# Mutating a nanobody against a cytidyltransferase-like protein

The target was a cytidyltransferase-like domain-containing protein from the Parcubacteria group. The site considered here consisted mostly of loops, bordered by helix and strand residues.

Target sequence: MKKVVVFGIFDGVHDGHRSLFKQAKEHGDELIVIVGRDSASLRWKNKKPRHSEETRRGLVSKEKGVDSAVLGDEEQSSYKVLEDINPDIICLGYDQNSLEKDIREWFLKTGSDTPLVHLKPYQPETNHNSLRK

Starting nanobody (VHH), 119 residues: EVQLVESGGGVVQPGGSLRLSCAASGFTFIIFSMSWVRQAPGKGPEWVSSISAGDGETLYADSVKGRFTISRDNSKNTLYLQMNSLRPEDTALYYCAKEGMYDGTIDYSSQGTLVTVSS

Backbone model:
Amino acid sequence: MKKVVVFGIFDGVHDGHRSLFKQAKEHGDELIVIVGRDSASLRWKNKKPRHSEETRRGLVSKEKGVDSAVLGDEEQSSYKVLEDINPDIICLGYDQNSLEKDIREWFLKTGSDTPLVHLKPYQPETNHNSLRK
Amino acid sequence: EVQLVESGGGVVQPGGSLRLSCAASGFTFIIFSMSWVRQAPGKGPEWVSSISAGDGETLYADSVKGRFTISRDNSKNTLYLQMNSLRPEDTALYYCAKEGMYDGTIDYSSQGTLVTVSS
């Protein structure tokens, strides 16, 4: 059974996130979503997520194609969560280049060689409901 | 190519109002959360406000709550910031930004629009 992981903050789930989940699920049997902690979101002065990390994890865990959702690590760049999950594939969204660099630096330190797969950008080909305003 | 073009800045007296606009192109505007970020002289960038893609929920930095209102018009691919009760401390270069879909990264690669609040 292949375990696939993705990362994100997911502060309110929308169709772009659902596209990420759908694409990642196509790469394995079990999709585990790693939801970033509030501390990971505080890169900008005075910015906090709208929803607490446990609320965000809970909302993600209910999404179609998501087998489970877990909180990320408290210590930045430690990636203990990846050691705990031991995924077969790590999927990255098309705009997660900084995360990719950080994971690859962690690979060099630990000797891990888990495949990284970049997913396609979300393309709302028939998203009529999103055009209202 | 993502393009964000801000406008509406200018010089205004304390207590005045301005409305900033940000015209967006090169991406599917309606599916991205959007932000305003400002940079005052001699300071680093500061997040001001965000509006979510899906439900349109808004967030504000404490320093601007009750005075600023973020909004978006998805039919025109345009983000707005209504700034009321302006103070000298609001003087800054204001940028709009597309938020990263998955990790909330805020990229502002535009020129910005200057707001100067002085008597």
């Amino acid at each position: 059974m292949k375990k696939v992981v993705v990362f994100g903050i997911f502060d309110g789930v929308h169709d772009g996130h659902r596209s990420l989940f759908k694409q990642a699920k196509e790469h394995g049997d079990e999709l585990i979503v790693i939801v970033g902690r509030d501390s990971a979101s505080l890169r900008w002065k005075n910015k906090k997520p709208r929803h607490s990390e446990e609320t965000r994890r809970g909302l993600v865990s209910k999404e179609k194609g998501v087998d489970s959702a877990v909180l990320g690590d408290e210590e930045q760049s430690s990636y203990k969560v990846l050691e705990d999950i031991n995924p077969d594939i790590i999927c990255l969204g098309y705009d997660q280049n900084s995360l990719e660099k950080d994971i690859r630096e962690w690979f060099l330190k630990t000797g891990s060689d888990t495949p990284l797969v970049h997913l396609k950008p979300y393309q709302p080909e028939t998203n009529h409901n999103s055009l209202r305003k | 190519e993502v393009q964000l073009v801000e406008s509406g800045g200018g010089v205004v007296q304390p207590g005045g109002s301005l409305r900033l606009s940000c015209a967006a192109s090169g991406f599917t505007f309606i599916i991205f959360s959007m932000s305003w970020v400002r940079q005052a002289p001699g300071k680093g960038p500061e997040w001001v406000s965000s509006i979510s893609a899906g439900d349109g929920e808004t967030l504000y930095a404490d320093s601007v709550k009750g005075r600023f209102t973020i909004s978006r018009d998805n039919s025109k691919n345009t983000l707005y910031l209504q700034m009321n009760s302006l103070r000298p401390e609001d003087t800054a270069l204001y940028y709009c930004a597309k938020e990263g879909m998955y990790d909330g990264t805020i990229d502002y690669s535009s020129q910005g629009t200057l707001v100067t609040v002085s008597s």

All structures and outcomes described here were computed, and none was measured experimentally. Residues are numbered sequentially along each chain, without an antibody numbering scheme. Each candidate was made by mutating the current lead, the best binder so far, and was compared with it. The first lead was the starting nanobody, which could not be placed on the target with confidence.

Candidate 1. F32L was predicted to make the binder less potent at binding than the current lead. It exchanged an aromatic ring in CDR1, the first binding loop, for a branched aliphatic side chain. Neither version had a reliable pose, so contacts could not explain the loss.

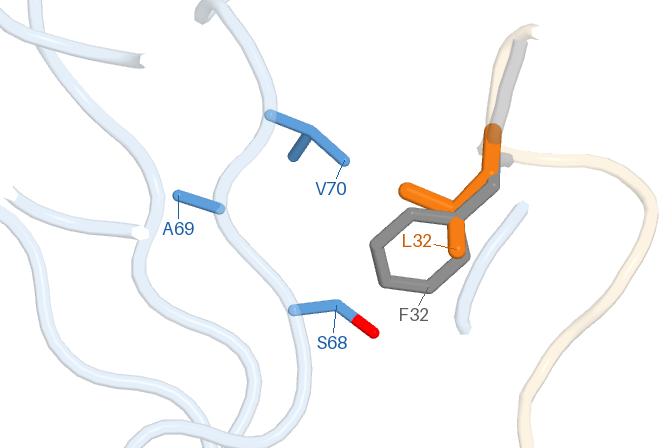
F32L near target S68, A69 and V70, with the old binder laid onto the new pose (old side chain gray, new one orange, target residues blue). The close-ups each come from a single predicted structure, whose polar contacts are dashed; the description keeps to bonds found in a majority of the models.

Candidate 2. For E57D, the computed verdict was destabilizing for binding. The mutation kept a negative charge in CDR2 but shortened its reach by one methylene group. The binder's placement remained uncertain.

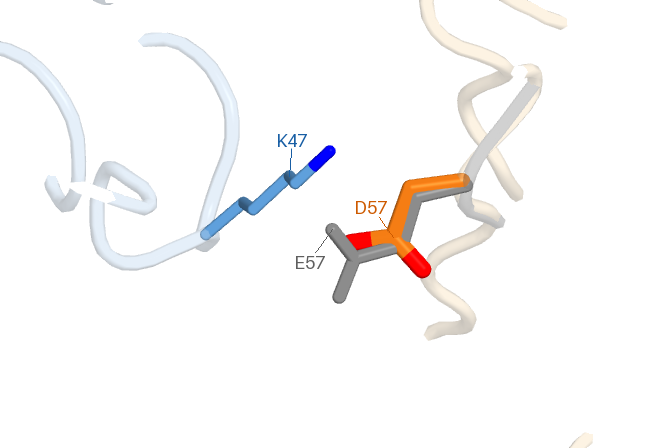
E57D near target K47, with the old binder laid onto the new pose.

Candidate 3. Y102F+I106F amounted to a predicted loss for binding. In CDR3, position 102 gave up its hydroxyl while position 106 gained a bulky ring. No dependable interface emerged to suggest which mattered.

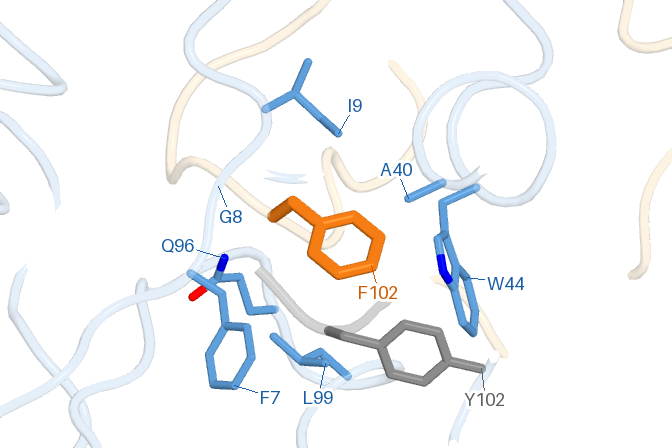
Y102F near target I9, W44 and Q96, with the old binder superimposed on the new pose.

Candidate 4. F32M was expected to weaken binding relative to the current lead. Flexible methionine, like leucine, kept this CDR1 position hydrophobic but removed the ring. That hinted at a preference for an aromatic shape, although there was no trustworthy pose to support the inference.

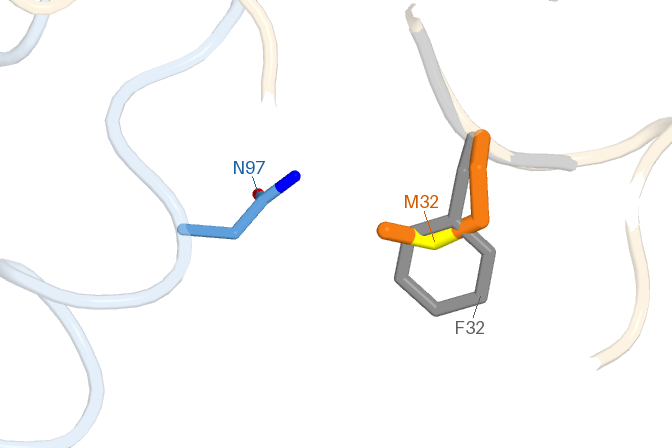
F32M near target N97, with the old binder superimposed on the new pose.

Candidate 5. M101L+Y102F was classed as destabilizing in the prediction. The pair introduced branching and removed a hydroxyl at adjacent CDR3 positions. With the binding geometry unresolved, the cause stayed open.

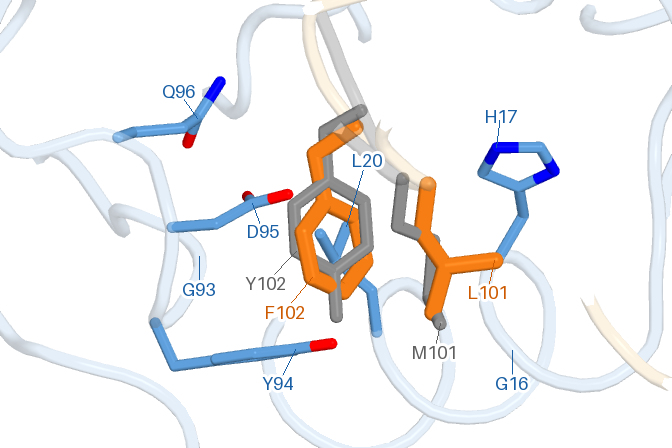
M101L+Y102F with target H17, L20, Y94 and D95.

Candidate 6. M101L+I106F came out as a loss for modelled binding. Both CDR3 mutations preserved hydrophobicity while altering shape, and the binder still lacked a credible placement. Neither had been tried alone, so their effects could not be separated.

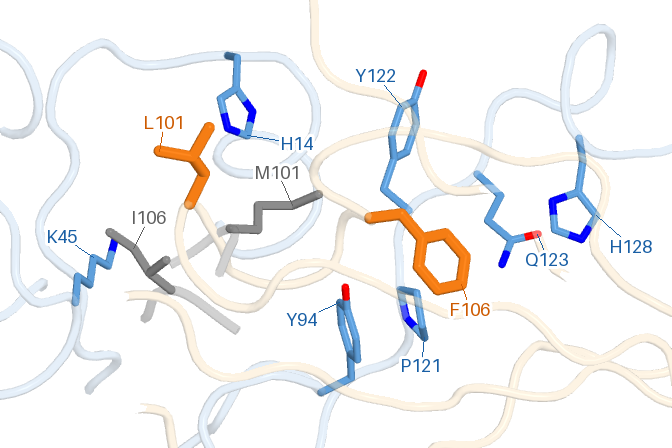
M101L+I106F with target H14, K45, Y94 and Y122.

Candidate 7. I30D+D103F was predicted to leave the binder less potent than the current lead. CDR1 traded a hydrophobic side chain for an acid, and CDR3 did the reverse. The structures were too uncertain to interpret.

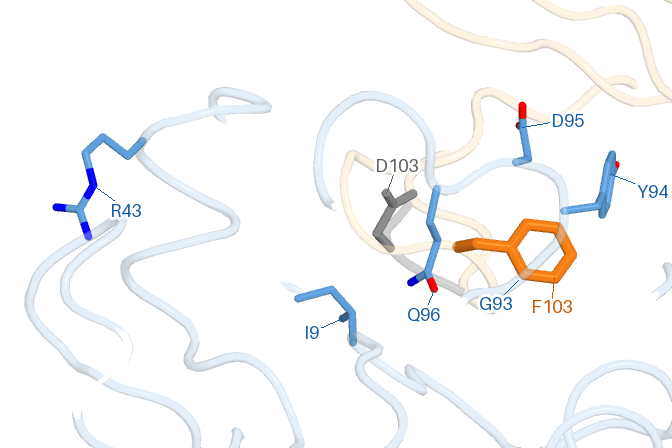
D103F with target I9, R43, D95 and Q96.

Candidate 8. The computed verdict on G100P+Y102F was destabilizing. Proline restricts a backbone that glycine leaves flexible and may have distorted CDR3, but it came paired with Y102F and gave no reliable pose. The starting nanobody remained the lead.

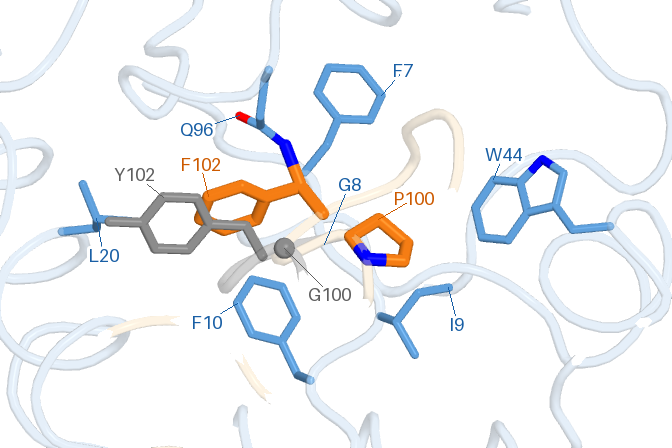
G100P+Y102F with target I9, F10, L20 and W44.

Candidate 9. E57Y represented a predicted gain for binding. With glutamate at this CDR2 position the binder had no settled placement, whereas tyrosine rested against target R50. An aromatic face can lie along an arginine side chain, which may explain why it served better than either glutamate or aspartate, despite their complementary charge. E57Y was carried forward.

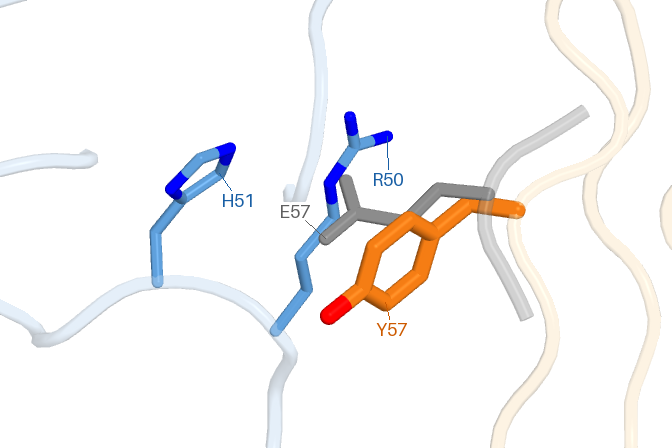
E57Y with target R50 and H51.

Candidate 10. G100K+Y102N was expected to make binding far weaker than in the current lead. In that lead, binder G100 only grazed target D95. Binder Y102, however, formed a backbone-to-backbone hydrogen bond with target I9 and nestled among target H17, L20, G93, Y94, D95 and Q96. The mutant could no longer be placed reliably. Asparagine was probably too small and polar for this pocket, although lysine might also have crowded the loop.

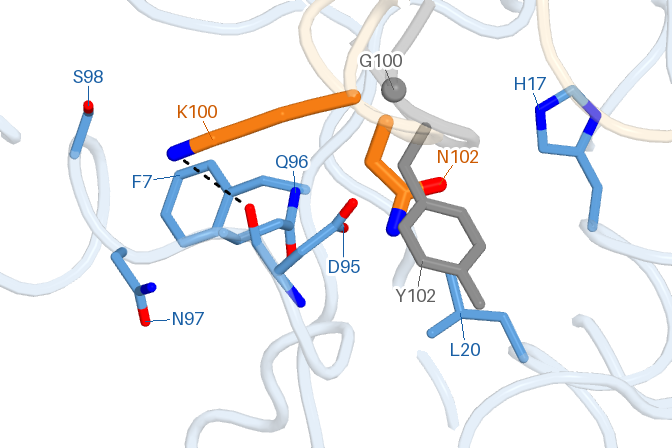
G100K+Y102N with target H17, L20, D95 and Q96.

Candidate 11. Y57E+I106F was computed to be strongly destabilizing for binding. Binder Y57 had lain against target R50, and binder I106 against target W44, but the mutant's pose was uncertain. Undoing E57Y plausibly accounted for much of the loss, though the larger ring at 106 may have contributed.

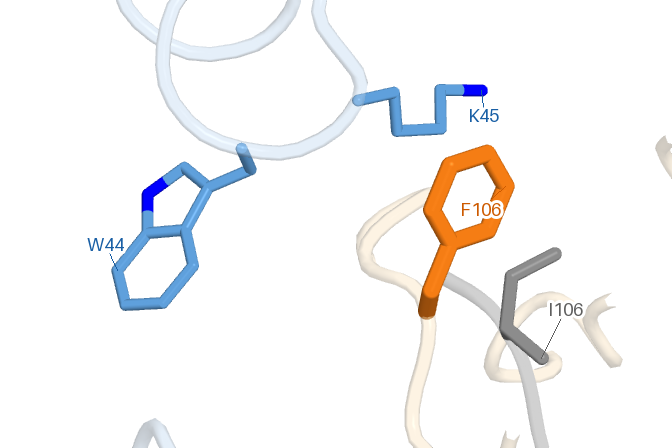
I106F with target W44 and K45.

Candidate 12. F32V amounted to a large predicted loss for binding. Binder F32 had only brushed target Y94, yet with valine the pose became unreliable. So light a contact hardly explained the result. Since leucine and methionine had also fared worse, the ring may have helped support the binder's own loops.

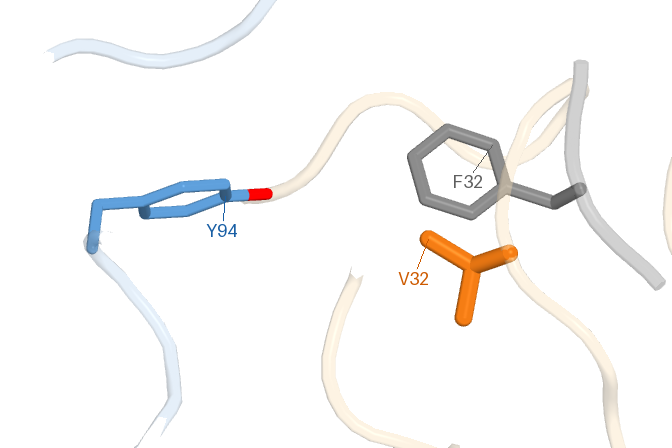
F32V with target Y94.

Candidate 13. G104D+I106V was predicted to render the binder far more potent at binding. Binder G104 had scarcely reached target K47, whereas D104 hydrogen-bonded to target Q96, albeit near the like charge of target D95. Binder V106 kept isoleucine's contact with target W44 and added target R43. Elsewhere, binder T28, M101 and Y102 lost their packing against target P124, H14 and H17, respectively. CDR3 may have settled into a better fit overall, but neither mutation could be credited alone. Both entered the lead.

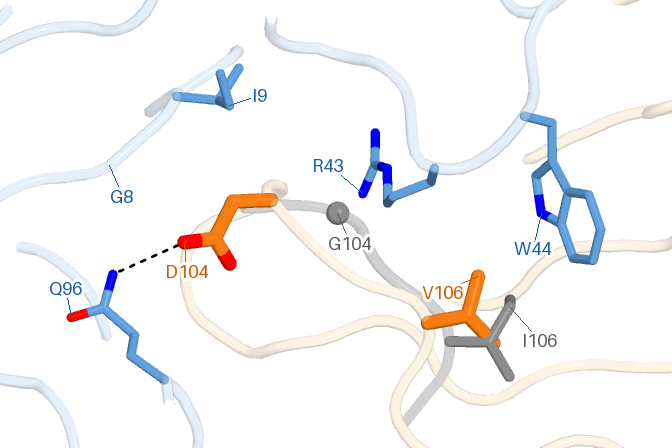
G104D+I106V with target I9, R43, W44 and Q96.

Candidate 14. For I30Q+S52Y, the computed verdict was strongly stabilizing. Binder position 30 made no persistent target contact before or after. In CDR2, S52 had just skimmed target R50, while Y52 packed against target R50 and D11 and hydrogen-bonded to the latter. Binder D104 gained a salt bridge to target K47. Meanwhile, binder D62 and E99 lost salt bridges to target K48 and K47, respectively, and binder V106 lost its packing against target W44. Tyrosine's ring and hydroxyl offered a plausible explanation, but its effect was not isolated from I30Q. Both mutations were kept.

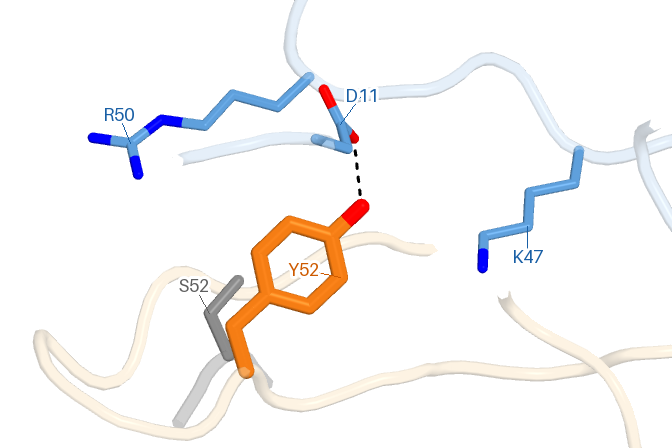
S52Y with target D11, K47 and R50.

Candidate 15. T28W+S50E came out as a loss for predicted binding. Binder W28 packed against target P124, which threonine had only grazed. Binder E50 exchanged serine's marginal contact with target K47 for a salt bridge to target K45. Binder D103 gained a hydrogen bond to target Q96 but lost its packing against target I9. These mostly favorable-looking changes did not explain the decline, and the lead stayed as it was.

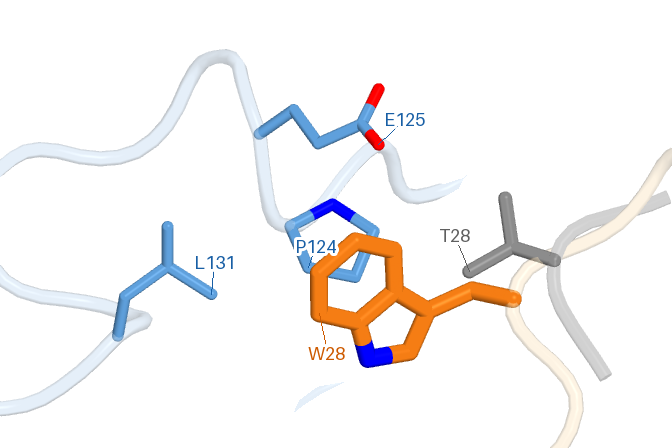
T28W with target P124, E125 and L131.

The best design overall was candidate 14, which carried I30Q+S52Y+E57Y+G104D+I106V. It had a confidently modelled interface and was predicted to bind far better than the starting nanobody.

Final sequence: EVQLVESGGGVVQPGGSLRLSCAASGFTFQIFSMSWVRQAPGKGPEWVSSIYAGDGYTLYADSVKGRFTISRDNSKNTLYLQMNSLRPEDTALYYCAKEGMYDDTVDYSSQGTLVTVSS

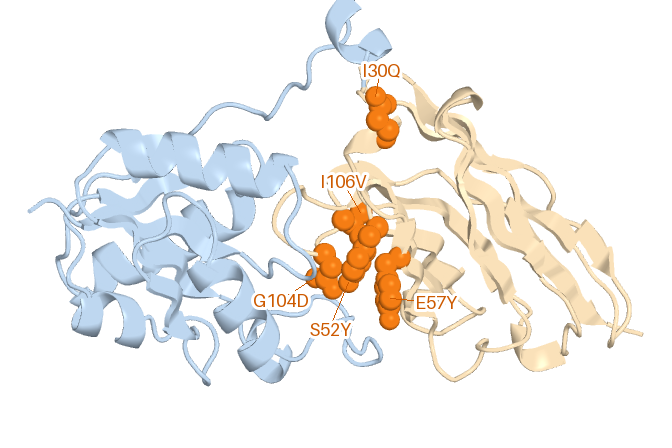
The final complex, with the target pale blue, the binder pale orange and the side chains that differ from the start shown as orange spheres.

Taken together, the predictions favored aromatic side chains around target R50. Binder Y52 and Y57 both packed against it, with Y52 also hydrogen-bonding to target D11. Binder L59 added hydrophobic contact, and binder D55 supplied the salt bridge to that arginine. Nearby, the binder's framework residues V37, P45 and W47 provided a nonpolar surface for target W44.

In CDR3, the favored design kept tyrosine at 102, paired through its backbone with target I9 and surrounded by target F10, L20 and G93 through Q96. Beside it, binder M101 made backbone hydrogen bonds to target H17 and D95, and binder D103 rested on target I9. Aspartate at 104, favored together with valine at 106, engaged target K47 and the backbone of target R43. In CDR1, the predictions favored phenylalanine at 32 against target Y94, with binder I31 contacting target Y122 and P124.

The predictions argued against an acid at binder position 57 and aliphatic replacements at 32. They also disfavored every candidate that replaced binder G100, M101, Y102 or D103, or that introduced I106F or T28W+S50E, although those mutations were tried only in pairs.